Scientist: A glutamate juts from a helix of the target, the bacterial phosphoribosylformylglycinamidine synthase subunit PurS, into the heavy-chain loops of an antibody Fv.

The target sequence is: MARVAVDVMLKPEILDPQGQAILGAIKRLGHTGVRSVRQGKHFELDVDGTLDDATLAMIEELAATLLSNPVIEDFVVRRSE

The starting antibody is: VH: QVQLVQSGAEVKKPGSSVKVSCKASGGSSSSPTFSWVRQAPGQGLEWMGWILSGIGLTNYAQKFQGRVIITADESSNTAYMELNSLKSEDTAVYYCAKRKYKPKKGEFRNPTFQLDIWGQGTMVTVSS VL: DIVLTQTPLSLPVSLGDQASISCRSSQSLVGGKGNNLLHWYLQKPGQSPKLLIYKVSNRASGVPDRFSGSGSGTDFTLKISRVEAEDLGVYFCSQLSSSKQITFGAGTKLELK

Backbone model:
Amino acid sequence: MARVAVDVMLKPEILDPQGQAILGAIKRLGHTGVRSVRQGKHFELDVDGTLDDATLAMIEELAATLLSNPVIEDFVVRRSE
Amino acid sequence: QVQLVQSGAEVKKPGSSVKVSCKASGGSSSSPTFSWVRQAPGQGLEWMGWILSGIGLTNYAQKFQGRVIITADESSNTAYMELNSLKSEDTAVYYCAKRKYKPKKGEFRNPTFQLDIWGQGTMVTVSS
Amino acid sequence: DIVLTQTPLSLPVSLGDQASISCRSSQSLVGGKGNNLLHWYLQKPGQSPKLLIYKVSNRASGVPDRFSGSGSGTDFTLKISRVEAEDLGVYFCSQLSSSKQITFGAGTKLELK
């Protein structure tokens, strides 16, 4: 059994309104050393068996289509060893 | 090298349905997603939808929502496109297509969803 | 829905000419310069379409360097520096929208004068 993590972030060029709102709140609290905030999504998938090439391709396509929007987001697939 | 081989030409009456098959063979470096695109005679290309084979996740073009059913059989590496309630304007060549895909471990992915690999096309004629 | 408008619809050329084909999007495509999901395909007579350029400016495998793509936002261009006989056919641009819909331009026919 393998565990796979998928992290999804907005592309750097895409405005992150939630991150900007959080940055503003941090500055109002008096913390001026934070230059930017961006938030993302984290998914953990428990996968039966081993991660062969076919399973990895399916997981990566799932990340690209269901877990993210490829027009505005990037993702990383990592396995937990 | 991945090849896409489609089922043969069909002649259909208005109001009927057609189911076109697309078998992928000969390779290991393509996405499990099958896309369907049609082209009416003398016209441009029109995207119909795609399916992620192993889990059956579909995404349909809004124009075809409710008339198209895209399915796949992972064991035979075959996708199917069924178009219902056929009209004469559905006369077209129907293509299946896939993108090439090589996983990269530990790097951010930026999939571009271009269609690298195309089937030979299936002519579907709708006439009385 | 995002509409892609190609100009010209027909482009007569002599071999060796430069050729330029425009694709204009009805809405600004998402992403920064070079990251728009805009692709170009060539369909030769009697053949299936083939990928030519992906993501604005990246040549597909086996595509000669006489083909180049450029643009951002709403305006995209495909250029052929020296047209050869094998370049004749219909060129289509395509895009993937943030609503995960794919659309194609109507095509530009590159043909001999």
């Amino acid at each position: 059994m393998a565990r796979v993590a998928v992290d999804v972030m907005l592309k750097p060029e895409i405005l992150d309104p939630q991150g900007q709102a959080i940055l503003g709140a941090i500055k109002r609290l008096g913390h001026t050393g934070v230059r930017s905030v961006r938030q993302g999504k984290h998914f953990e998938l428990d996968v039966d068996g081993t991660l062969d090439d076919a399973t990895l391709a399916m997981i990566e396509e799932l990340a690209a289509t269901l877990l993210s929007n490829p027009v505005i987001e990037d993702f990383v697939v990592r396995r937990s060893e | 090298q991945v090849q896409l081989v489609q089922s043969g030409a069909e002649v259909k009456k208005p109001g009927s349905s057609v189911k076109v098959s697309c078998k992928a063979s000969g390779g290991s470096s393509s996405s499990p997603t099958f896309s369907w695109v049609r082209q009416a005679p003398g016209q441009g290309l029109e995207w119909m939808g795609w399916i992620l084979s192993g889990i059956g996740l579909t995404n349909y073009a809004q124009k075809f929502q409710g008339r198209v059913i895209i399915t796949a059989d992972e064991s035979s590496n075959t996708a199917y496109m069924e178009l219902n309630s056929l009209k004469s304007e559905d006369t077209a060549v129907y293509y299946c297509a896939k993108r090439k895909y090589k996983p990269k471990k530990g790097e951010f992915r930026n999939p571009t969803f271009q269609l690298d690999i195309w089937g030979q096309g299936t002519m579907v004629t709708v006439s009385s | 829905d995002i509409v892609l408008t190609q100009t010209p619809l027909s482009l007569p050329v002599s071999l060796g000419d430069q050729a330029s084909i425009s694709c204009r999007s009805s809405q600004s495509l998402v992403g920064g310069k070079g990251n728009n999901l805009l692709h170009w395909y060539l369909q030769k007579p009697g053949q299936s379409p083939k990928l030519l350029i992906y993501k604005v400016s990246n040549r597909a495998s086996g595509v000669p360097d006489r083909f180049s793509g450029s643009g951002s936002g709403t305006d995209f261009t495909l250029k052929i520096s020296r047209v050869e006989a094998e370049d004749l056919g219909v060129y289509f641009c395509s895009q993937l929208s943030s609503s995960k819909q794919i659309t194609f331009g109507a095509g530009t026919k590159l043909e001999l004068k």

Colleague: That is Glu61, which forms hydrogen bonds with H:Ser31 and H:Thr33 and a salt bridge with H:Arg99. H: and L: mark the antibody's heavy and light chains, each numbered sequentially; unprefixed residues are the target's. Every structure and outcome here is computed, and none comes from an assay.

Scientist: Take leucine in place of both H:Ile55, which lies against Met58 and Leu62, and L:Ser98, which touches Val71 and hydrogen-bonds through its backbone to Asn69. Better, worse or equivalent?

Colleague: A better predicted binder, so this becomes the working design. Both leucines keep the old contacts, and L:Leu98 also reaches Ile72. Covering more nonpolar surface may help, though the swaps come together.

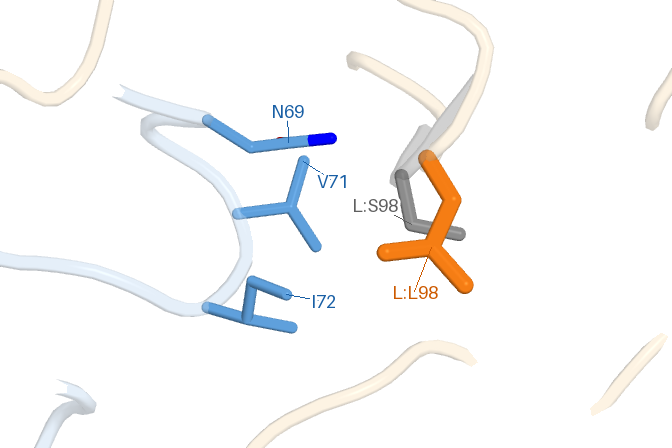
Leucine in place of L:Ser98 near Asn69, Val71 and Ile72, with the old side chain gray, the new orange and the target blue. Here and below, any dashes link polar atoms that lie close in one sampled model; some don't hold up in repeat predictions, and the text doesn't count them.

Scientist: Does binding survive asparagine in place of H:Glu107, which grazes Phe75 and Val76, plus valine in place of L:Leu96, which rests on Pro70 and Val71?

Colleague: No, predicted binding weakens sharply, and we keep neither. No reliable pose emerges. Valine may be too short to cover that loop, but the lost charge could matter too.

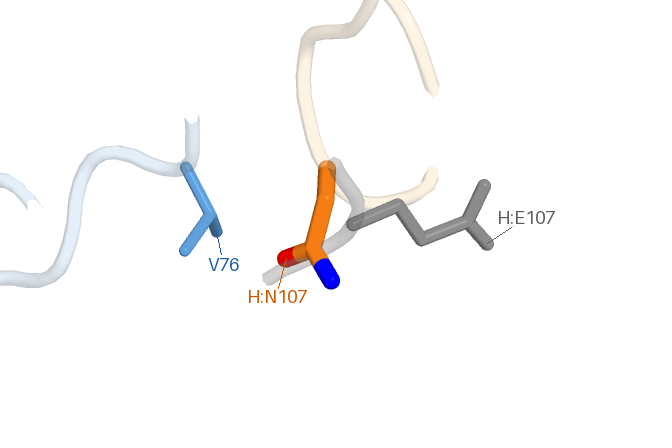
Asparagine in place of H:Glu107 near Val76, overlaid on the earlier pose.

Scientist: H:Leu57, in CDR-H2, only brushes Thr65 and Leu66. With isoleucine there, is binding better, worse or the same?

Colleague: About the same in the prediction, so leucine stays. Isoleucine skims Leu62 and Leu66, and such marginal contact probably makes the branching unimportant.

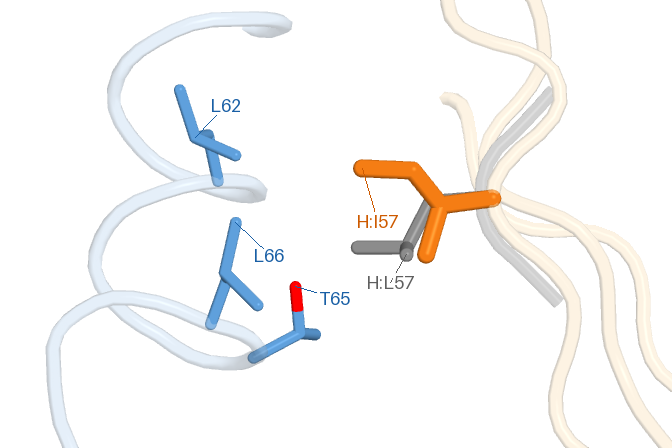
Isoleucine in place of H:Leu57 near Leu62, Thr65 and Leu66.

Scientist: Would you keep or drop serine in place of both H:Asn110, which hydrogen-bonds to Lys11, and L:Leu96, over Pro70 and Val71?

Colleague: Drop it; predicted binding suffers badly, with no trustworthy pose. Both designs that shorten L:Leu96 fare poorly, suggesting its bulk matters, but each carries another swap.

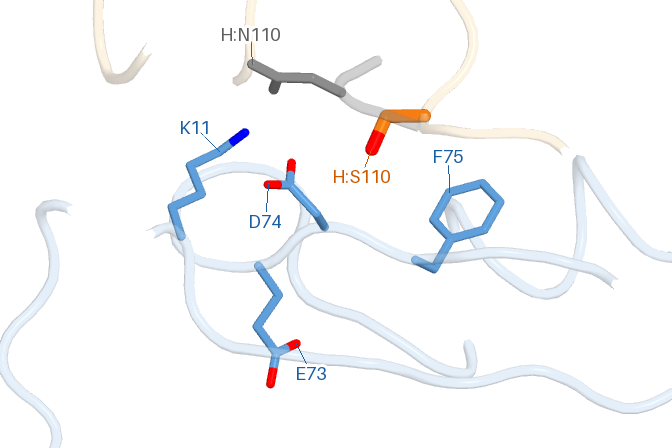
Serine in place of H:Asn110 near Lys11, Glu73, Asp74 and Phe75.

Scientist: Is binding preserved with leucine in place of L:Gly31, a CDR-L1 residue that hardly reaches Glu13 and Ile14?

Colleague: Preserved and improved, the prediction says, making this the working design. The leucine meets Leu15. L:Leu29 and L:Asn35 take over from L:Val30 on Val71, and L:Leu37 gains Pro70. A new hydrophobic contact and a resettled loop may both contribute.

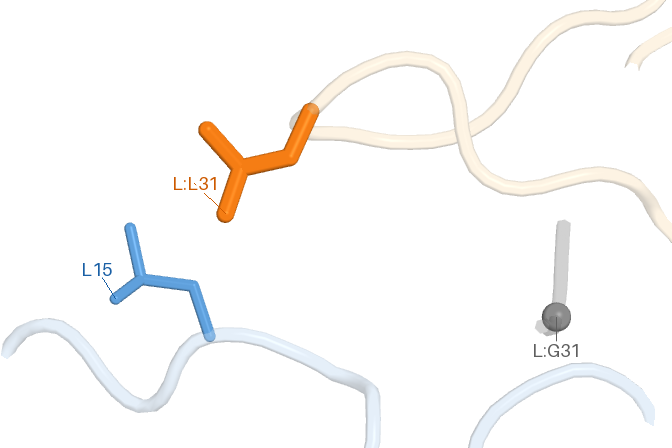
Leucine in place of L:Gly31 near Leu15, with the old binder overlaid on the new pose.

Scientist: Evaluate valine in place of H:Pro111, which sits on Ala64 and Phe75, with asparagine in place of L:Lys33, which grazes Glu13.

Colleague: A worse predicted binder, so both are discarded. The new residues keep the same partners. L:Leu31 gains Ile72, but L:Leu29 leaves Val71 and L:Leu37 leaves Pro70. Losing proline's rigidity or lysine's attraction to Glu13 could be responsible.

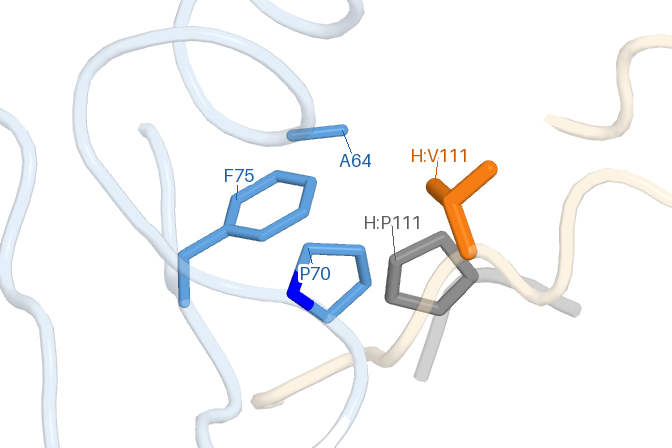
Valine in place of H:Pro111 near Ala64, Pro70 and Phe75.

Scientist: H:Tyr101 touches Ala57 and hydrogen-bonds to Glu60. Does binding survive arginine there, with isoleucine back in place of H:Leu55, against Met58 and Leu62?

Colleague: Yes, and it is predicted to improve; both enter the working design. Arginine keeps Ala57 and forms salt bridges with Asp53 and Glu60, while H:Glu107 settles against Val76 and Arg78. Isoleucine keeps the same partners, so a positive charge on this acidic helix is the likelier explanation.

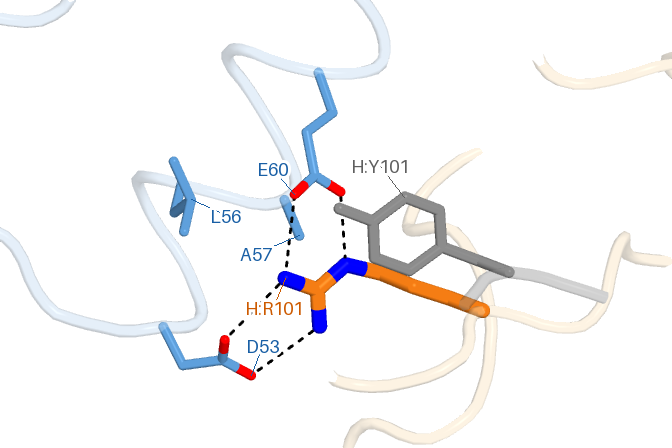
Arginine in place of H:Tyr101 near Asp53, Leu56, Ala57 and Glu60.

Scientist: H:Phe108 now contacts Glu60, Phe75 and Val77, pairing backbones with Val77, and L:Leu37 covers Pro70 and Val71. How does leucine in place of H:Phe108, with isoleucine in place of L:Leu37, compare?

Colleague: Predicted binding is worse, and the working design stands. H:Leu108 shifts to Asp74 and Val76, losing the backbone bond, and L:Ile37 retains only Val71. H:Arg109 gains bonds to Glu60 and Phe75, apparently without compensating. The aromatic ring may fit better between helix and strand, though either swap could be costly.

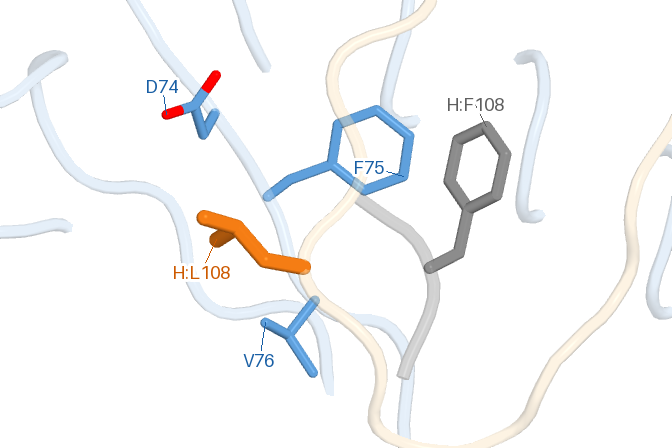
Leucine in place of H:Phe108 near Asp74, Phe75 and Val76, with the old binder overlaid on the new pose.

Scientist: H:Arg109 leans on Val76, close to the like charge of Arg78. Keep or drop serine in its place?

Colleague: Either way; predicted binding hardly shifts, and arginine stays. Serine escapes the repulsion and pairs backbones with Phe75, but H:Glu107 loses its packing on Val76 and Arg78. The effects may cancel.

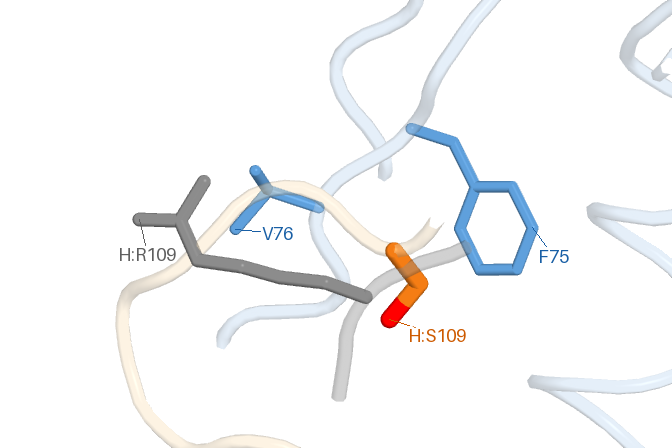
Serine in place of H:Arg109 near Phe75 and Val76.

Scientist: Is binding preserved with aspartate in place of H:Thr33, which hydrogen-bonds to Glu61, and isoleucine in place of H:Leu52, nestled against Met58, Glu61 and Leu62?

Colleague: No, it is greatly reduced in the prediction, so neither stays. Aspartate puts a negative charge beside Glu61 where the hydrogen bond was. Isoleucine touches Glu61 and Thr65 but leaves Met58 and Leu62. Repulsion and lost packing are both plausible causes.

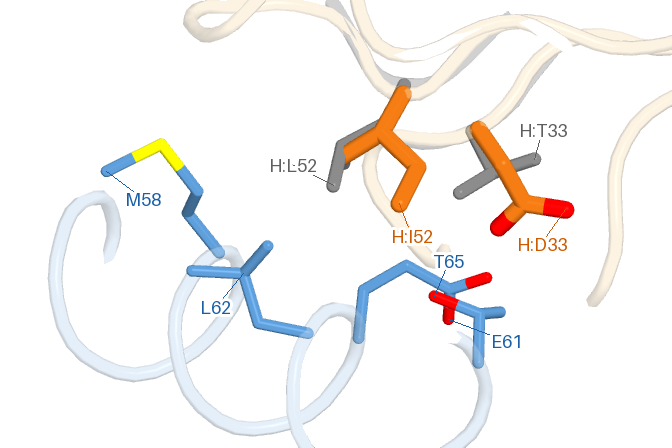
Isoleucine in place of H:Leu52 and aspartate in place of H:Thr33 near Met58, Glu61, Leu62 and Thr65.

Scientist: Evaluate leucine in place of H:Ile55, on Met58 and Leu62, with methionine in place of L:Leu37, on Pro70 and Val71.

Colleague: About equivalent as modelled, leaving the working design unchanged. Leucine keeps both partners, and methionine holds only Val71. Position H:55 seems to accept either isomer, which points to L:Leu98 and H:Arg101 as the sources of the earlier paired gains.

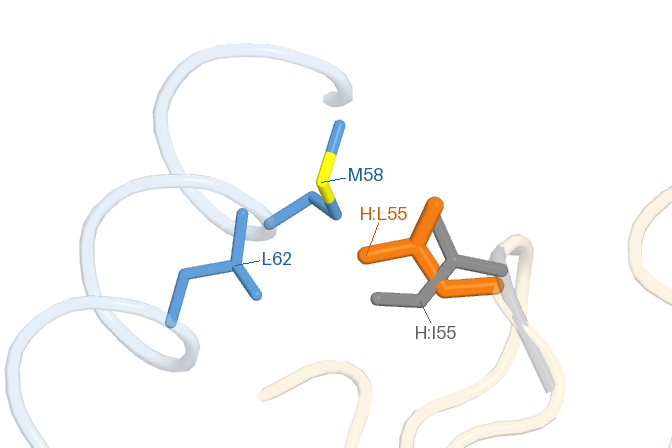
Leucine in place of H:Ile55 near Met58 and Leu62.

Scientist: H:Ser31 hydrogen-bonds to Glu61, and H:Leu52 contacts Met58, Glu61 and Leu62. Does binding survive proline in place of the serine and lysine in place of the leucine?

Colleague: No, predicted binding falls steeply, and both are dropped. No dependable pose shows why. Proline lacks serine's hydroxyl, and lysine may bury a charge against nonpolar side chains, despite having Glu61 nearby.

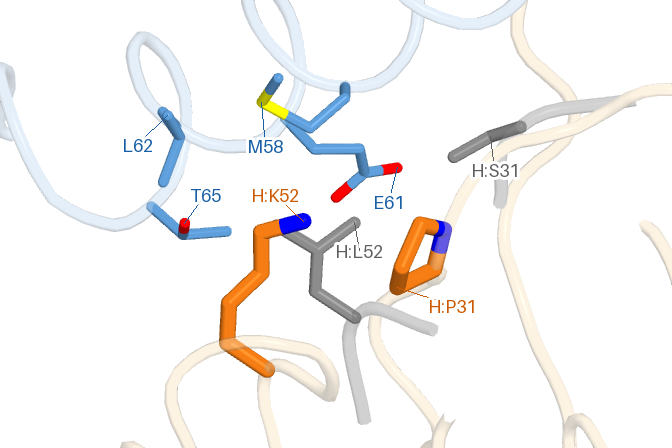
Lysine in place of H:Leu52 and proline in place of H:Ser31 near Met58, Glu61, Leu62 and Thr65.

Scientist: H:Pro32 rests on Ala57 and Glu61. Is alanine in its place better, worse or the same?

Colleague: Worse, by prediction, so proline remains. Alanine scarcely reaches Glu61, H:Ser31 loses its hydrogen bond there, and H:Ile55 leaves Met58. The ring probably both fills space and holds CDR-H1 in position.

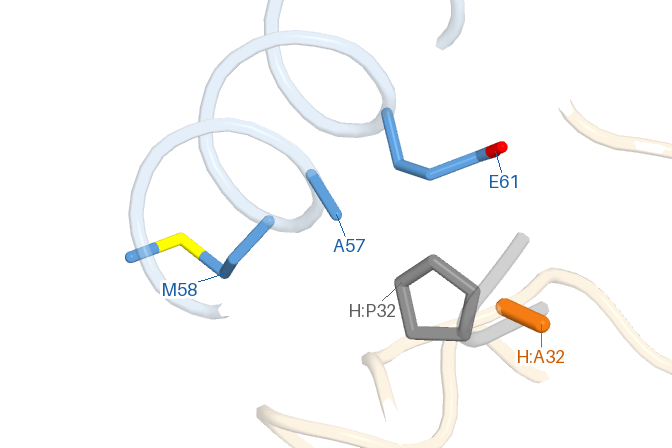
Alanine in place of H:Pro32 near Ala57, Met58 and Glu61.

Scientist: Would you keep or drop histidine alone in place of H:Leu52, against Met58, Glu61 and Leu62?

Colleague: Drop it; modelled binding suffers heavily. Histidine still touches Met58 and Glu61, and even hydrogen-bonds to the Met58 backbone, but it loses Leu62, while H:Ile55 loses Met58 and Leu62. Considering isoleucine and lysine too, this spot seems to need leucine's shape as well as its nonpolar character.

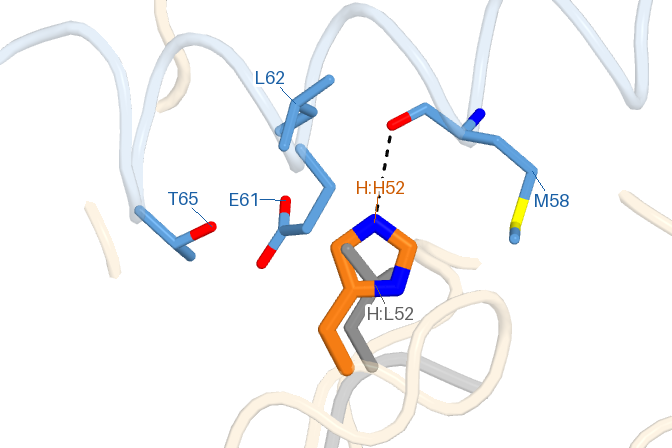
Histidine in place of H:Leu52 near Met58, Glu61, Leu62 and Thr65.

Scientist: Is binding preserved with leucine in place of L:Ser97, a CDR-L3 residue that just brushes Val71?

Colleague: Preserved and improved in the prediction, so it joins the working design. Leucine also only brushes Val71. L:Lys100 gains packing on Thr65, while L:Asn35 leaves Val71 and L:Leu37 leaves Pro70. These contacts don't explain the gain.

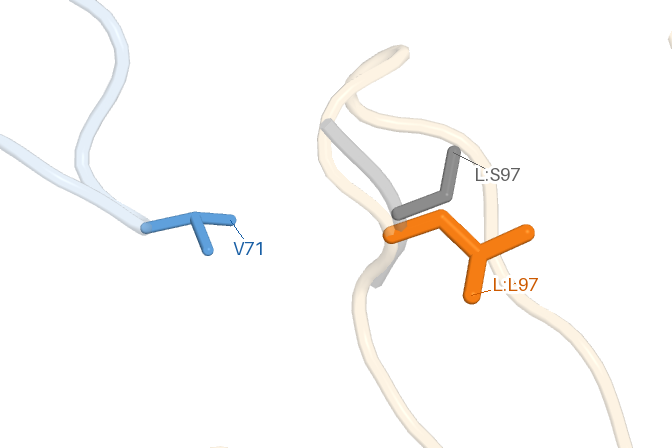
Leucine in place of L:Ser97 near Val71.

Scientist: Which design is best overall?

Colleague: That one, with arginine in place of H:Tyr101 and leucine in place of L:Gly31, L:Ser97 and L:Ser98. It is predicted to bind far better than the start, with moderate confidence in the interface.

Its sequence is: VH: QVQLVQSGAEVKKPGSSVKVSCKASGGSSSSPTFSWVRQAPGQGLEWMGWILSGIGLTNYAQKFQGRVIITADESSNTAYMELNSLKSEDTAVYYCAKRKRKPKKGEFRNPTFQLDIWGQGTMVTVSS VL: DIVLTQTPLSLPVSLGDQASISCRSSQSLVLGKGNNLLHWYLQKPGQSPKLLIYKVSNRASGVPDRFSGSGSGTDFTLKISRVEAEDLGVYFCSQLLLSKQITFGAGTKLELK

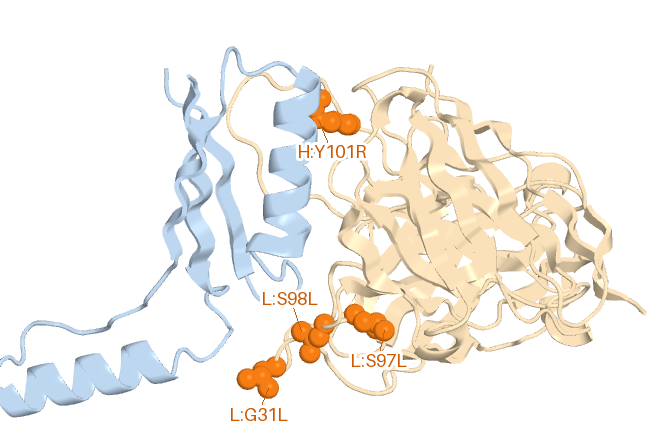
The final complex, with the target pale blue, the binder pale orange and side chains that differ from the start as orange spheres.

Scientist: What does this target want from a binder?

Colleague: On the helix, the predictions favor hydroxyls at H:31 and H:33 and arginine at H:99 around Glu61, plus arginine at H:101 for Asp53 and Glu60. They favor proline at H:32, leucine at H:52, and isoleucine or leucine at H:55 over Met58 and Leu62.

Along the Phe75 strand, they lean toward retaining H:Phe108, H:Asn110 and H:Pro111, though each is changed only alongside another swap; H:109 accepts arginine or serine. Around Pro70 and Val71 they favor leucines at L:96 and L:98, with L:Leu97 and L:Leu31 helping nearby.

They argue against a negative charge beside Glu61, polar or differently shaped residues at H:52, and shrinking H:Pro32 or, less certainly, L:Leu96.